The binder covers a largely nonpolar surface on 2-amino-4-hydroxy-6-hydroxymethyldihydropteridine pyrophosphokinase, a folate-pathway enzyme from Pseudomonadota. The site comprises a helical stretch rich in aromatic residues and two neighboring loops. All structures and binding outcomes described here come from computation, not measurement.

Target sequence: MSPPQSGYLLGIGSNINPVKNIGSIISLLLDHYPQLTLSRVLKIPPIGMNSQHDFLNVVVFIETNSSEADLKMICNAIEVQLGRDRNDPDRKHKDRPADLDILTKAQFPDDLDRPTNSITDEYFLYPLLEEIAAFLSGNSFSLTQTGVEITSDSLTFGQTATTINRDTGSSNKRII

Starting 65-residue minibinder: GFEEILRALEEADGNPARHIDIQLSAYSQAINGELTLTPEELRRLADIMEKHSTDIAGDFRKLAQ

Folding the sequences together gives this model.
């Protein structure tokens, strides 16, 4: 039997140009981790009526032996890069073009039944966490919420859970 | 409709992830005009949602006003 897949679950969100920025986040993560497993991408409408912008959210599993500190440095660098790539320098706000949050260290299939509320307090991520755990464990799972398709360069994802593999034989990057 | 949402929430009792999935789907459809519920129906769903998430329940009650 293969050893369990060990790594980290990340919550990723954006409420500034979120289709573009979620695509950019995934592309940048693939530069560091050539295999990513993703949940579907969900649009979370404003809750509490004070928010003006929809969020797109996705849960990502990164199988890696990297330390949490090394992963955090990469996540922080991506957040900075995408904030600096804004062509509107007057907008340095609480709004997040990229929000990457390391939720927990995890391994699959062992963590299939791990309660979602032991992983995060962000209840809007709970369906995505169950979806990705089922996907990583080879189990079926269905959601009522419809995934959002993201198309960025050569990547297409977001409608369903999937695993993306980057061809690491090329150093070619593309920025729209 | 309302009855299908109510049944789905009842079946999801004890499953927080599925319960939240149904709540968010219903809320998104309601604010987008894809689901039309009476004020009474909105308040009944808000009561159920409050047991699992007070944030979404509050927004449902606002729709009922």

The target's helical stretch presents Tyr123, Phe124, Tyr126, Pro127 and Glu130, and its loops present Pro45 to Gly48 and Leu143 to Gln145. The binder meets them with helices 2 and 4. Each variant is built from and compared with the reference, the best design so far.

## Variant 1

Binder valine replaces isoleucine 20, and aspartate 59 changes to glutamate. Ile20, in helix 2, rests on target Tyr123 and Pro127. Asp59, in helix 4, contacts target Ile47 and hydrogen-bonds to the Gly48 backbone. The predicted interface is likely better than that of the starting design, and this variant becomes the reference. Both new residues keep the old contacts, leaving the gain unexplained.

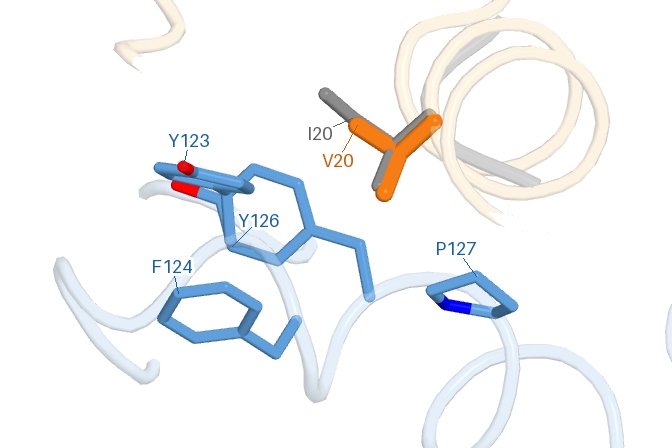
Isoleucine 20 to valine beside target Tyr123 and Pro127, with the old side chain gray, the new one orange and target residues blue. Each close-up shows one of several predicted models, with close polar atoms joined by dashes; the description keeps to bonds found in a majority of the models.

## Variant 2

The mutations are alanine 17 to valine, serine 28 to aspartate and glutamate 59 to tyrosine. In helix 2, Ala17 sits against target Tyr126 and Glu130, and Ser28 grazes target Pro45. Glu59 holds target Ile47 and Gly48. The computed effect on binding is strongly detrimental. Val17 adds target Pro127, Asp28 grazes target Gln145, and Tyr59 has no stable contact. Elsewhere some contacts form, but binder Asp21 loses a hydrogen bond to target Gln145. Weaker attachment to both loops may contribute.

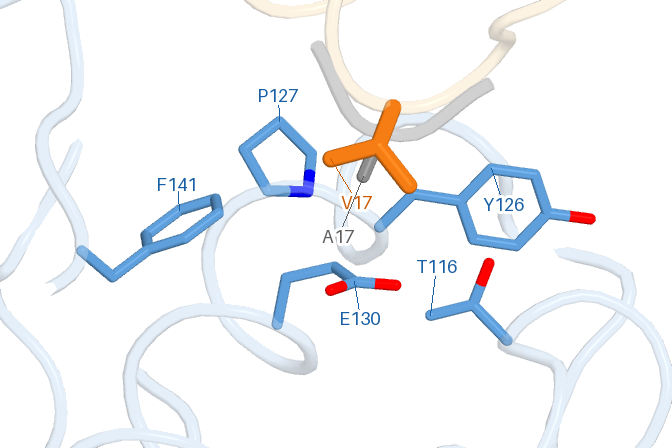
Alanine 17 to valine beside target Tyr126, Pro127 and Glu130.

## Variant 3

In helix 2, isoleucine 22 changes to valine and tyrosine 27 to glycine. Ile22 brushes target Thr144, while Tyr27 lies on target Pro45. Should these mutations be adopted, the target is expected to be held far more weakly. Neither replacement maintains contact, although binder Arg18 gains hydrogen bonds to target Ser142. Glycine removes ring-on-proline packing and may loosen the helix, but its effect is not isolated.

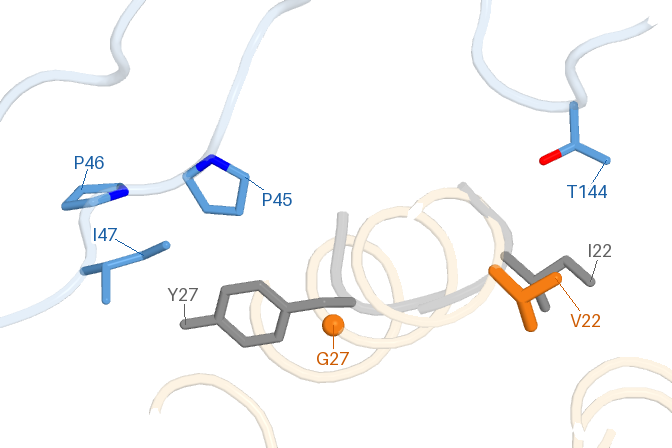
Tyrosine 27 to glycine and isoleucine 22 to valine, with target Pro45, Ile47 and Thr144.

## Variant 4

The mutations are valine 20 to phenylalanine, aspartate 21 to glutamate and threonine 54 to serine. Val20 and helix 4's Thr54 both touch target Tyr123. Asp21, in helix 2, hydrogen-bonds to the backbones and side chains of target Thr144 and Gln145. Predicted engagement with the target fades sharply. The binder cannot be placed reliably, perhaps because larger residues at 20 and 21 disturb a close fit.

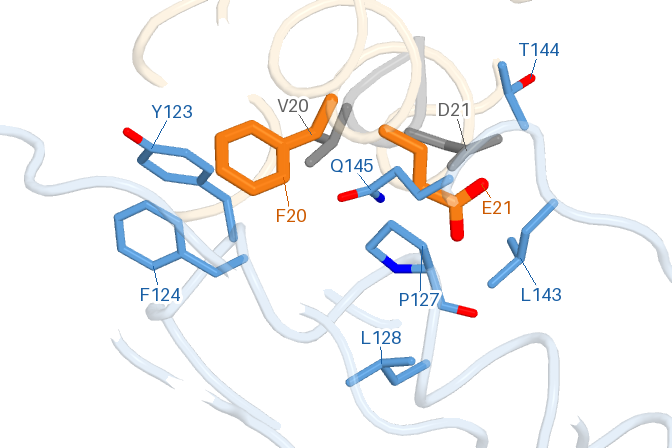
Aspartate 21 to glutamate and valine 20 to phenylalanine, overlaid on the reference pose near target Tyr123, Thr144 and Gln145.

## Variant 5

Serine 25, which rests on target Thr144 from helix 2, changes to alanine. The variant is predicted to underperform the reference by a wide margin. No dependable binding arrangement emerges. Only a hydroxyl is removed, suggesting that this group matters beside the polar loop, although the contacts do not show why.

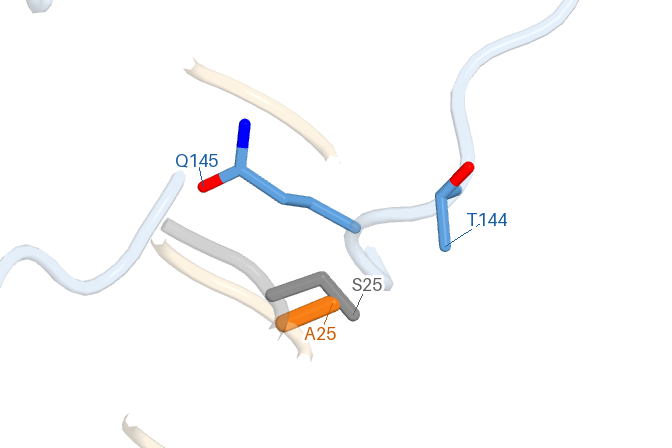
Serine 25 to alanine, overlaid on the reference pose near target Thr144 and Gln145.

## Variant 6

Valine 20 changes to tryptophan and serine 25 to leucine. Val20 contacts target Tyr123 and Pro127, and Ser25 contacts target Thr144. The pair greatly reduces predicted affinity. The binder's position becomes uncertain, and either larger side chain could prevent helix 2 from seating.

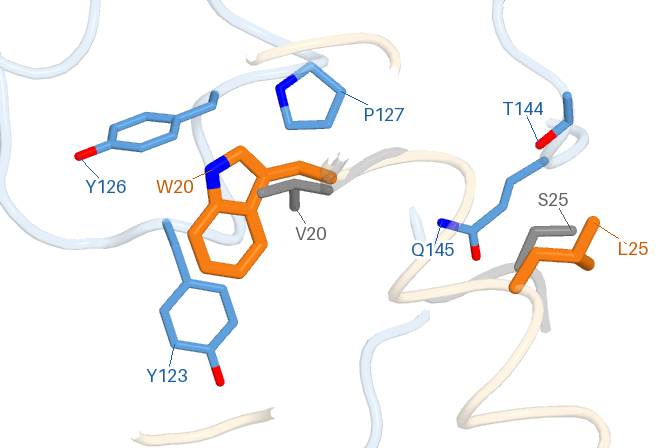
Valine 20 to tryptophan and serine 25 to leucine, with target Tyr123, Pro127 and Thr144.

## Variant 7

Alanine 17, against target Tyr126 and Glu130, changes to isoleucine. Glutamate 59, on target Ile47 and Gly48, returns to aspartate. The predicted interface is likely far worse than that of the reference, with no trustworthy geometry. Aspartate made the same loop contacts in the starting design, so crowding at position 17 is the more plausible cause.

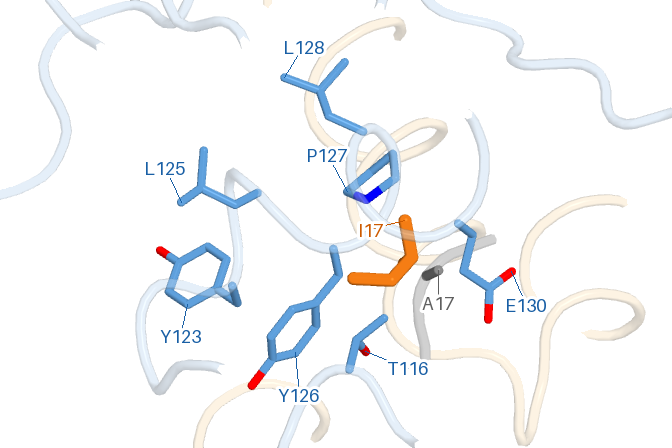
Alanine 17 to isoleucine, overlaid on the reference pose near target Tyr126, Pro127 and Glu130.

## Variant 8

The mutations are valine 20 to isoleucine, serine 25 to alanine and isoleucine 31 to valine. These helix 2 positions meet the target at Tyr123 and Pro127, at Thr144, and at Pro45, respectively. The modelled effect on binding is severely detrimental, and the new contacts cannot be assigned. Ala25 alone produces a similar loss in variant 5 and may suffice here.

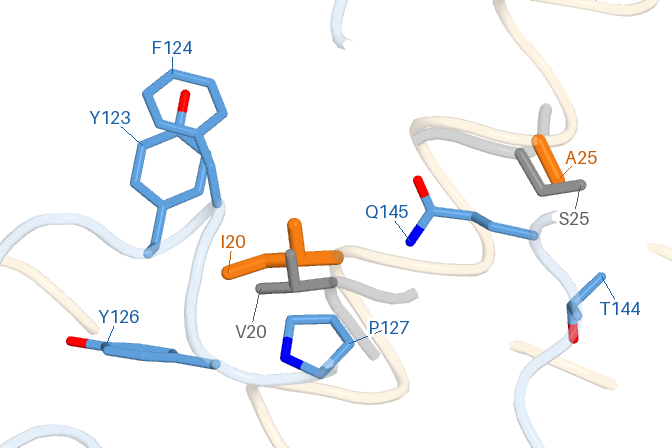
Valine 20 to isoleucine and serine 25 to alanine, overlaid on the reference pose near target Tyr123, Pro127 and Thr144.

## Variant 9

Binder asparagine 15 changes to serine, isoleucine 48 to valine and threonine 54 to lysine. Asn15, in a loop, grazes target Glu130. Ile48, in helix 3, has no lasting target contact, and Thr54 leans on target Tyr123. With these mutations adopted, the target is expected to be held more tightly, and the variant becomes the reference. Ser15 still grazes target Glu130, while Val48 and Lys54 make no stable contact with the target. The contacts do not explain the improvement.

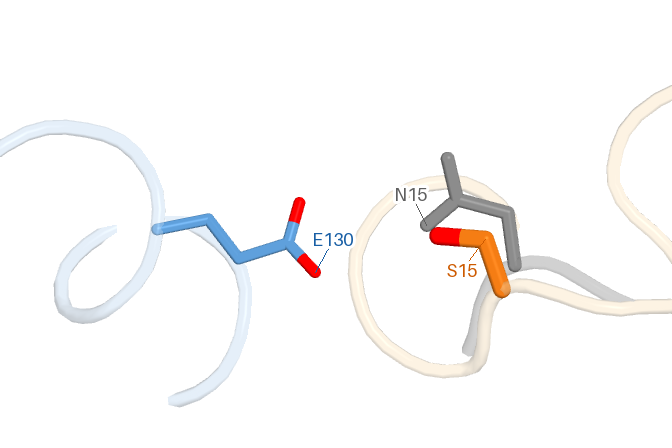
Asparagine 15 to serine beside target Glu130.

## Variant 10

Isoleucine 22 changes to serine and isoleucine 56 to glutamine. Ile22 skims target Thr144, and Ile56, in helix 4, nestles against target Ile47 and Tyr123. Modelled engagement with the target weakens greatly. Ser22 loses contact, Gln56 only brushes its two partners, and binder Ser25 leaves target Thr144. A polar amide probably suits this hydrophobic patch poorly, though Ser22 may also contribute.

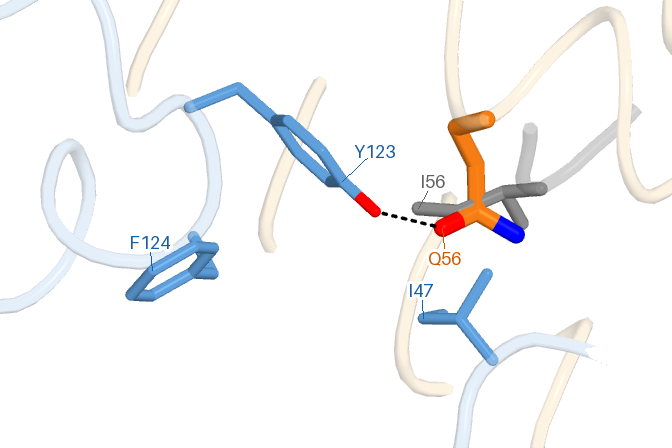
Isoleucine 56 to glutamine beside target Ile47, Tyr123 and Phe124.

## Variant 11

Serine 28 changes to tyrosine and aspartate 55 to phenylalanine. Ser28 lightly touches target Pro45, and helix 4's Asp55 skims target Ile47 and Tyr123. In the prediction, this pair falls far short of the reference. No reliable complex emerges, suggesting that at least one of these peripheral positions cannot accommodate an aromatic ring.

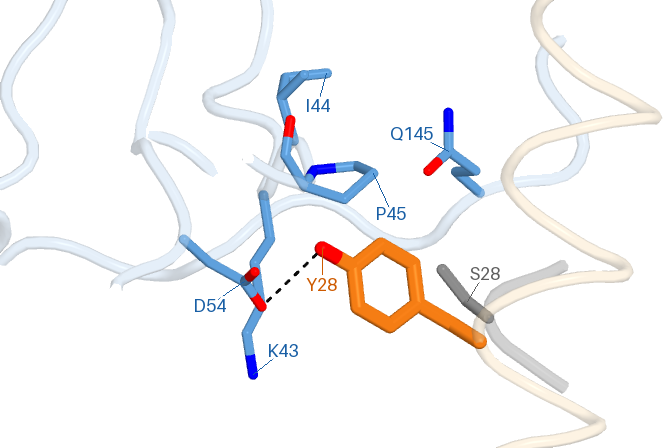
Serine 28 to tyrosine beside target Ile44, Pro45 and Gln145.

## Variant 12

Valine 20, against target Tyr123 and Pro127, returns to isoleucine. The mutation enhances predicted affinity and is carried into the reference. Ile20 has the same partners, and its extra carbon may fill the space between their rings more completely. This hints that Glu59 drives the gain in variant 1, although the surrounding sequence now differs.

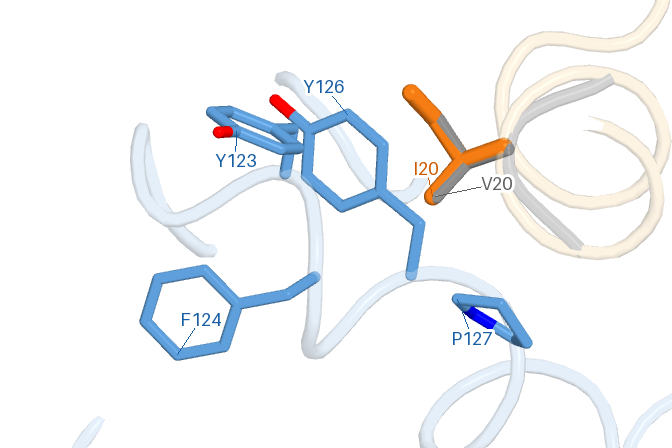
Valine 20 to isoleucine beside target Tyr123 and Pro127.

## Variant 13

Alanine 17 changes to serine and glutamate 59 to valine. Ala17 contacts target Tyr126 and Glu130, while Glu59 engages target Ile47 and Gly48. The computed interface is likely much worse than that of the reference. Ser17 adds a hydrogen bond to target Glu130, but Val59 loses the backbone bond and merely grazes target Pro45. Binder Tyr27 and Ile56 also lose target Ile47. As with tyrosine in variant 2, replacing the carboxylate at 59 may loosen the hold on this loop.

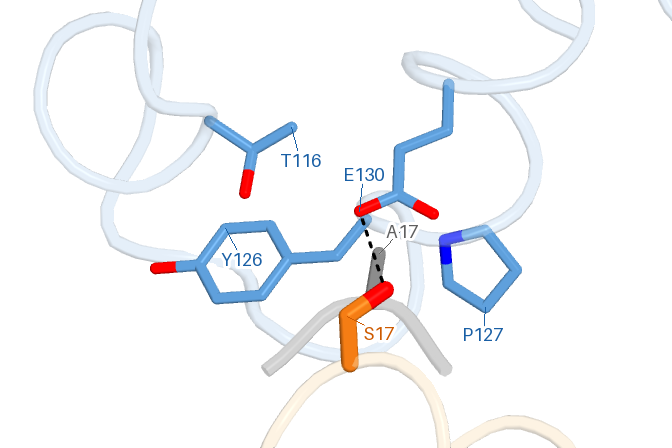
Alanine 17 to serine beside target Tyr126 and Glu130.

## Variant 14

At the start of helix 2, proline 16 changes to tryptophan, alanine 17 to tyrosine and arginine 18 to leucine. Pro16 and Ala17 both lie against target Tyr126, whereas Arg18 has no consistent target partner. The predicted effect on binding is highly unfavorable. The binder has no well-defined placement, possibly because two large rings obstruct the helix's close approach.

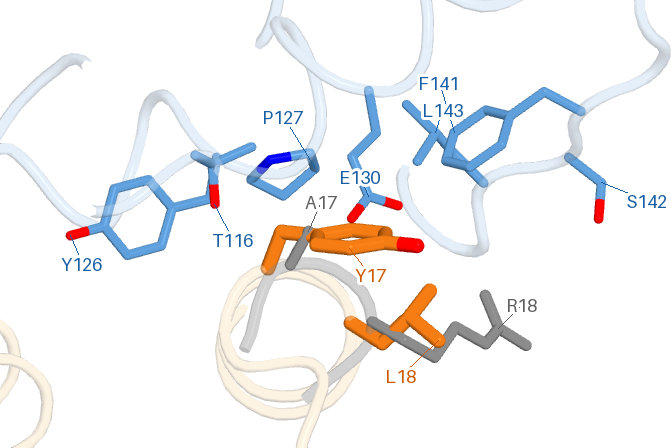
Alanine 17 to tyrosine and arginine 18 to leucine, overlaid on the reference pose near target Tyr126, Glu130 and Phe141.

## Variant 15

The mutations are proline 16 to leucine, alanine 17 to isoleucine and isoleucine 20 to tryptophan. Together, the old residues cover target Tyr123, Tyr126, Pro127 and Glu130. Were these changes adopted, the predicted hold on the target would be far weaker. The bound arrangement is unresolved, and added bulk against the target helix is again a plausible cause.

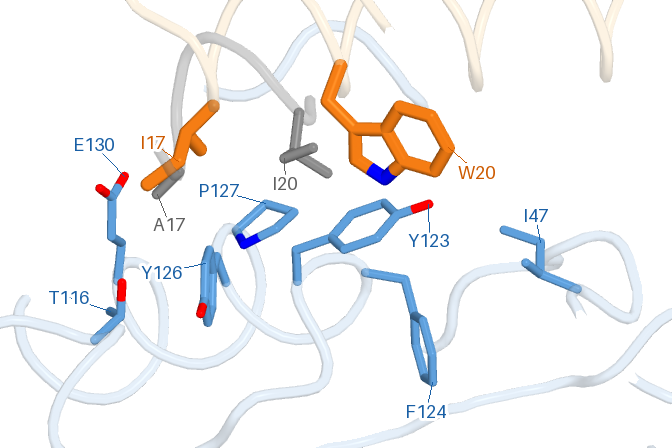
Alanine 17 to isoleucine and isoleucine 20 to tryptophan, with target Tyr123, Tyr126 and Pro127.

## Variant 16

Isoleucine 20 changes to valine, aspartate 21 to lysine and isoleucine 56 to aspartate. Both isoleucines touch target Tyr123, and Asp21 bonds to target Thr144 and Gln145. Predicted engagement drops steeply, leaving no credible binding geometry. Lysine cannot accept hydrogen bonds as aspartate does, and Asp56 would put a charge on a nonpolar patch, so either could contribute.

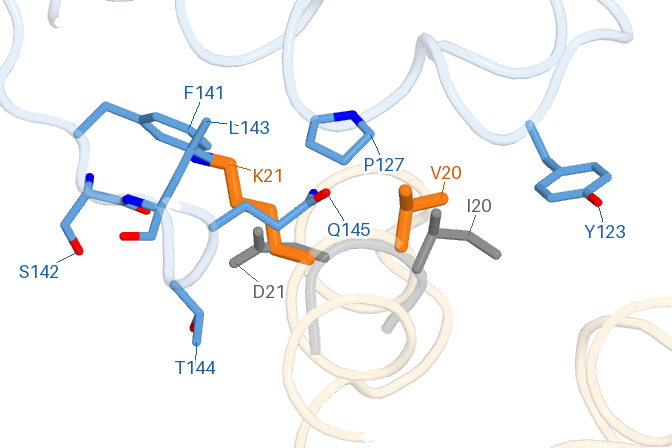
Aspartate 21 to lysine and isoleucine 20 to valine, overlaid on the reference pose near target Pro127, Thr144 and Gln145.

## Final design and target preferences

Variant 12 is the best overall, with a confidently modelled interface and far better predicted binding than the start. Its net mutations are asparagine 15 to serine, isoleucine 48 to valine, threonine 54 to lysine and aspartate 59 to glutamate.

Final sequence: GFEEILRALEEADGSPARHIDIQLSAYSQAINGELTLTPEELRRLADVMEKHSKDIAGEFRKLAQ

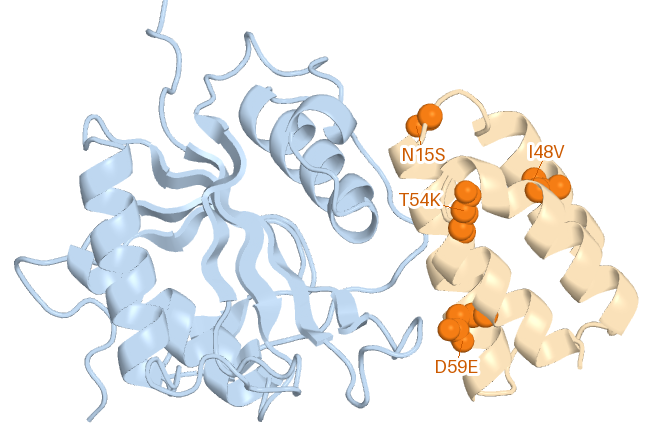
The final complex, with the target pale blue, the binder pale orange and side chains that differ from the start as orange spheres.

Against the target helix, the predictions favor compact binder residues at 16 and 17 (proline and alanine) and aliphatic ones at 20 and 24. Isoleucine is preferred to valine at 20, and Leu24 covers target Phe124. At the target's Thr144 and Gln145, they favor binder Asp21 as a hydrogen-bond acceptor, with serine at 25. The other loop takes hydrophobic cover from binder Tyr27, Ile31 and Ile56 over target Pro45 and Ile47, plus a carboxylate at binder 59 for the target's Gly48 backbone.

The predictions disfavor added bulk at binder 16 and 17, aromatics at 20, 28 or 55, polar residues at 56, and replacement of Asp21, Ser25, Tyr27 or the acid at 59. Only the preferences for isoleucine over valine at 20 and serine over alanine at 25 rest on single mutations; the others are inferred from combined changes and modelled contacts.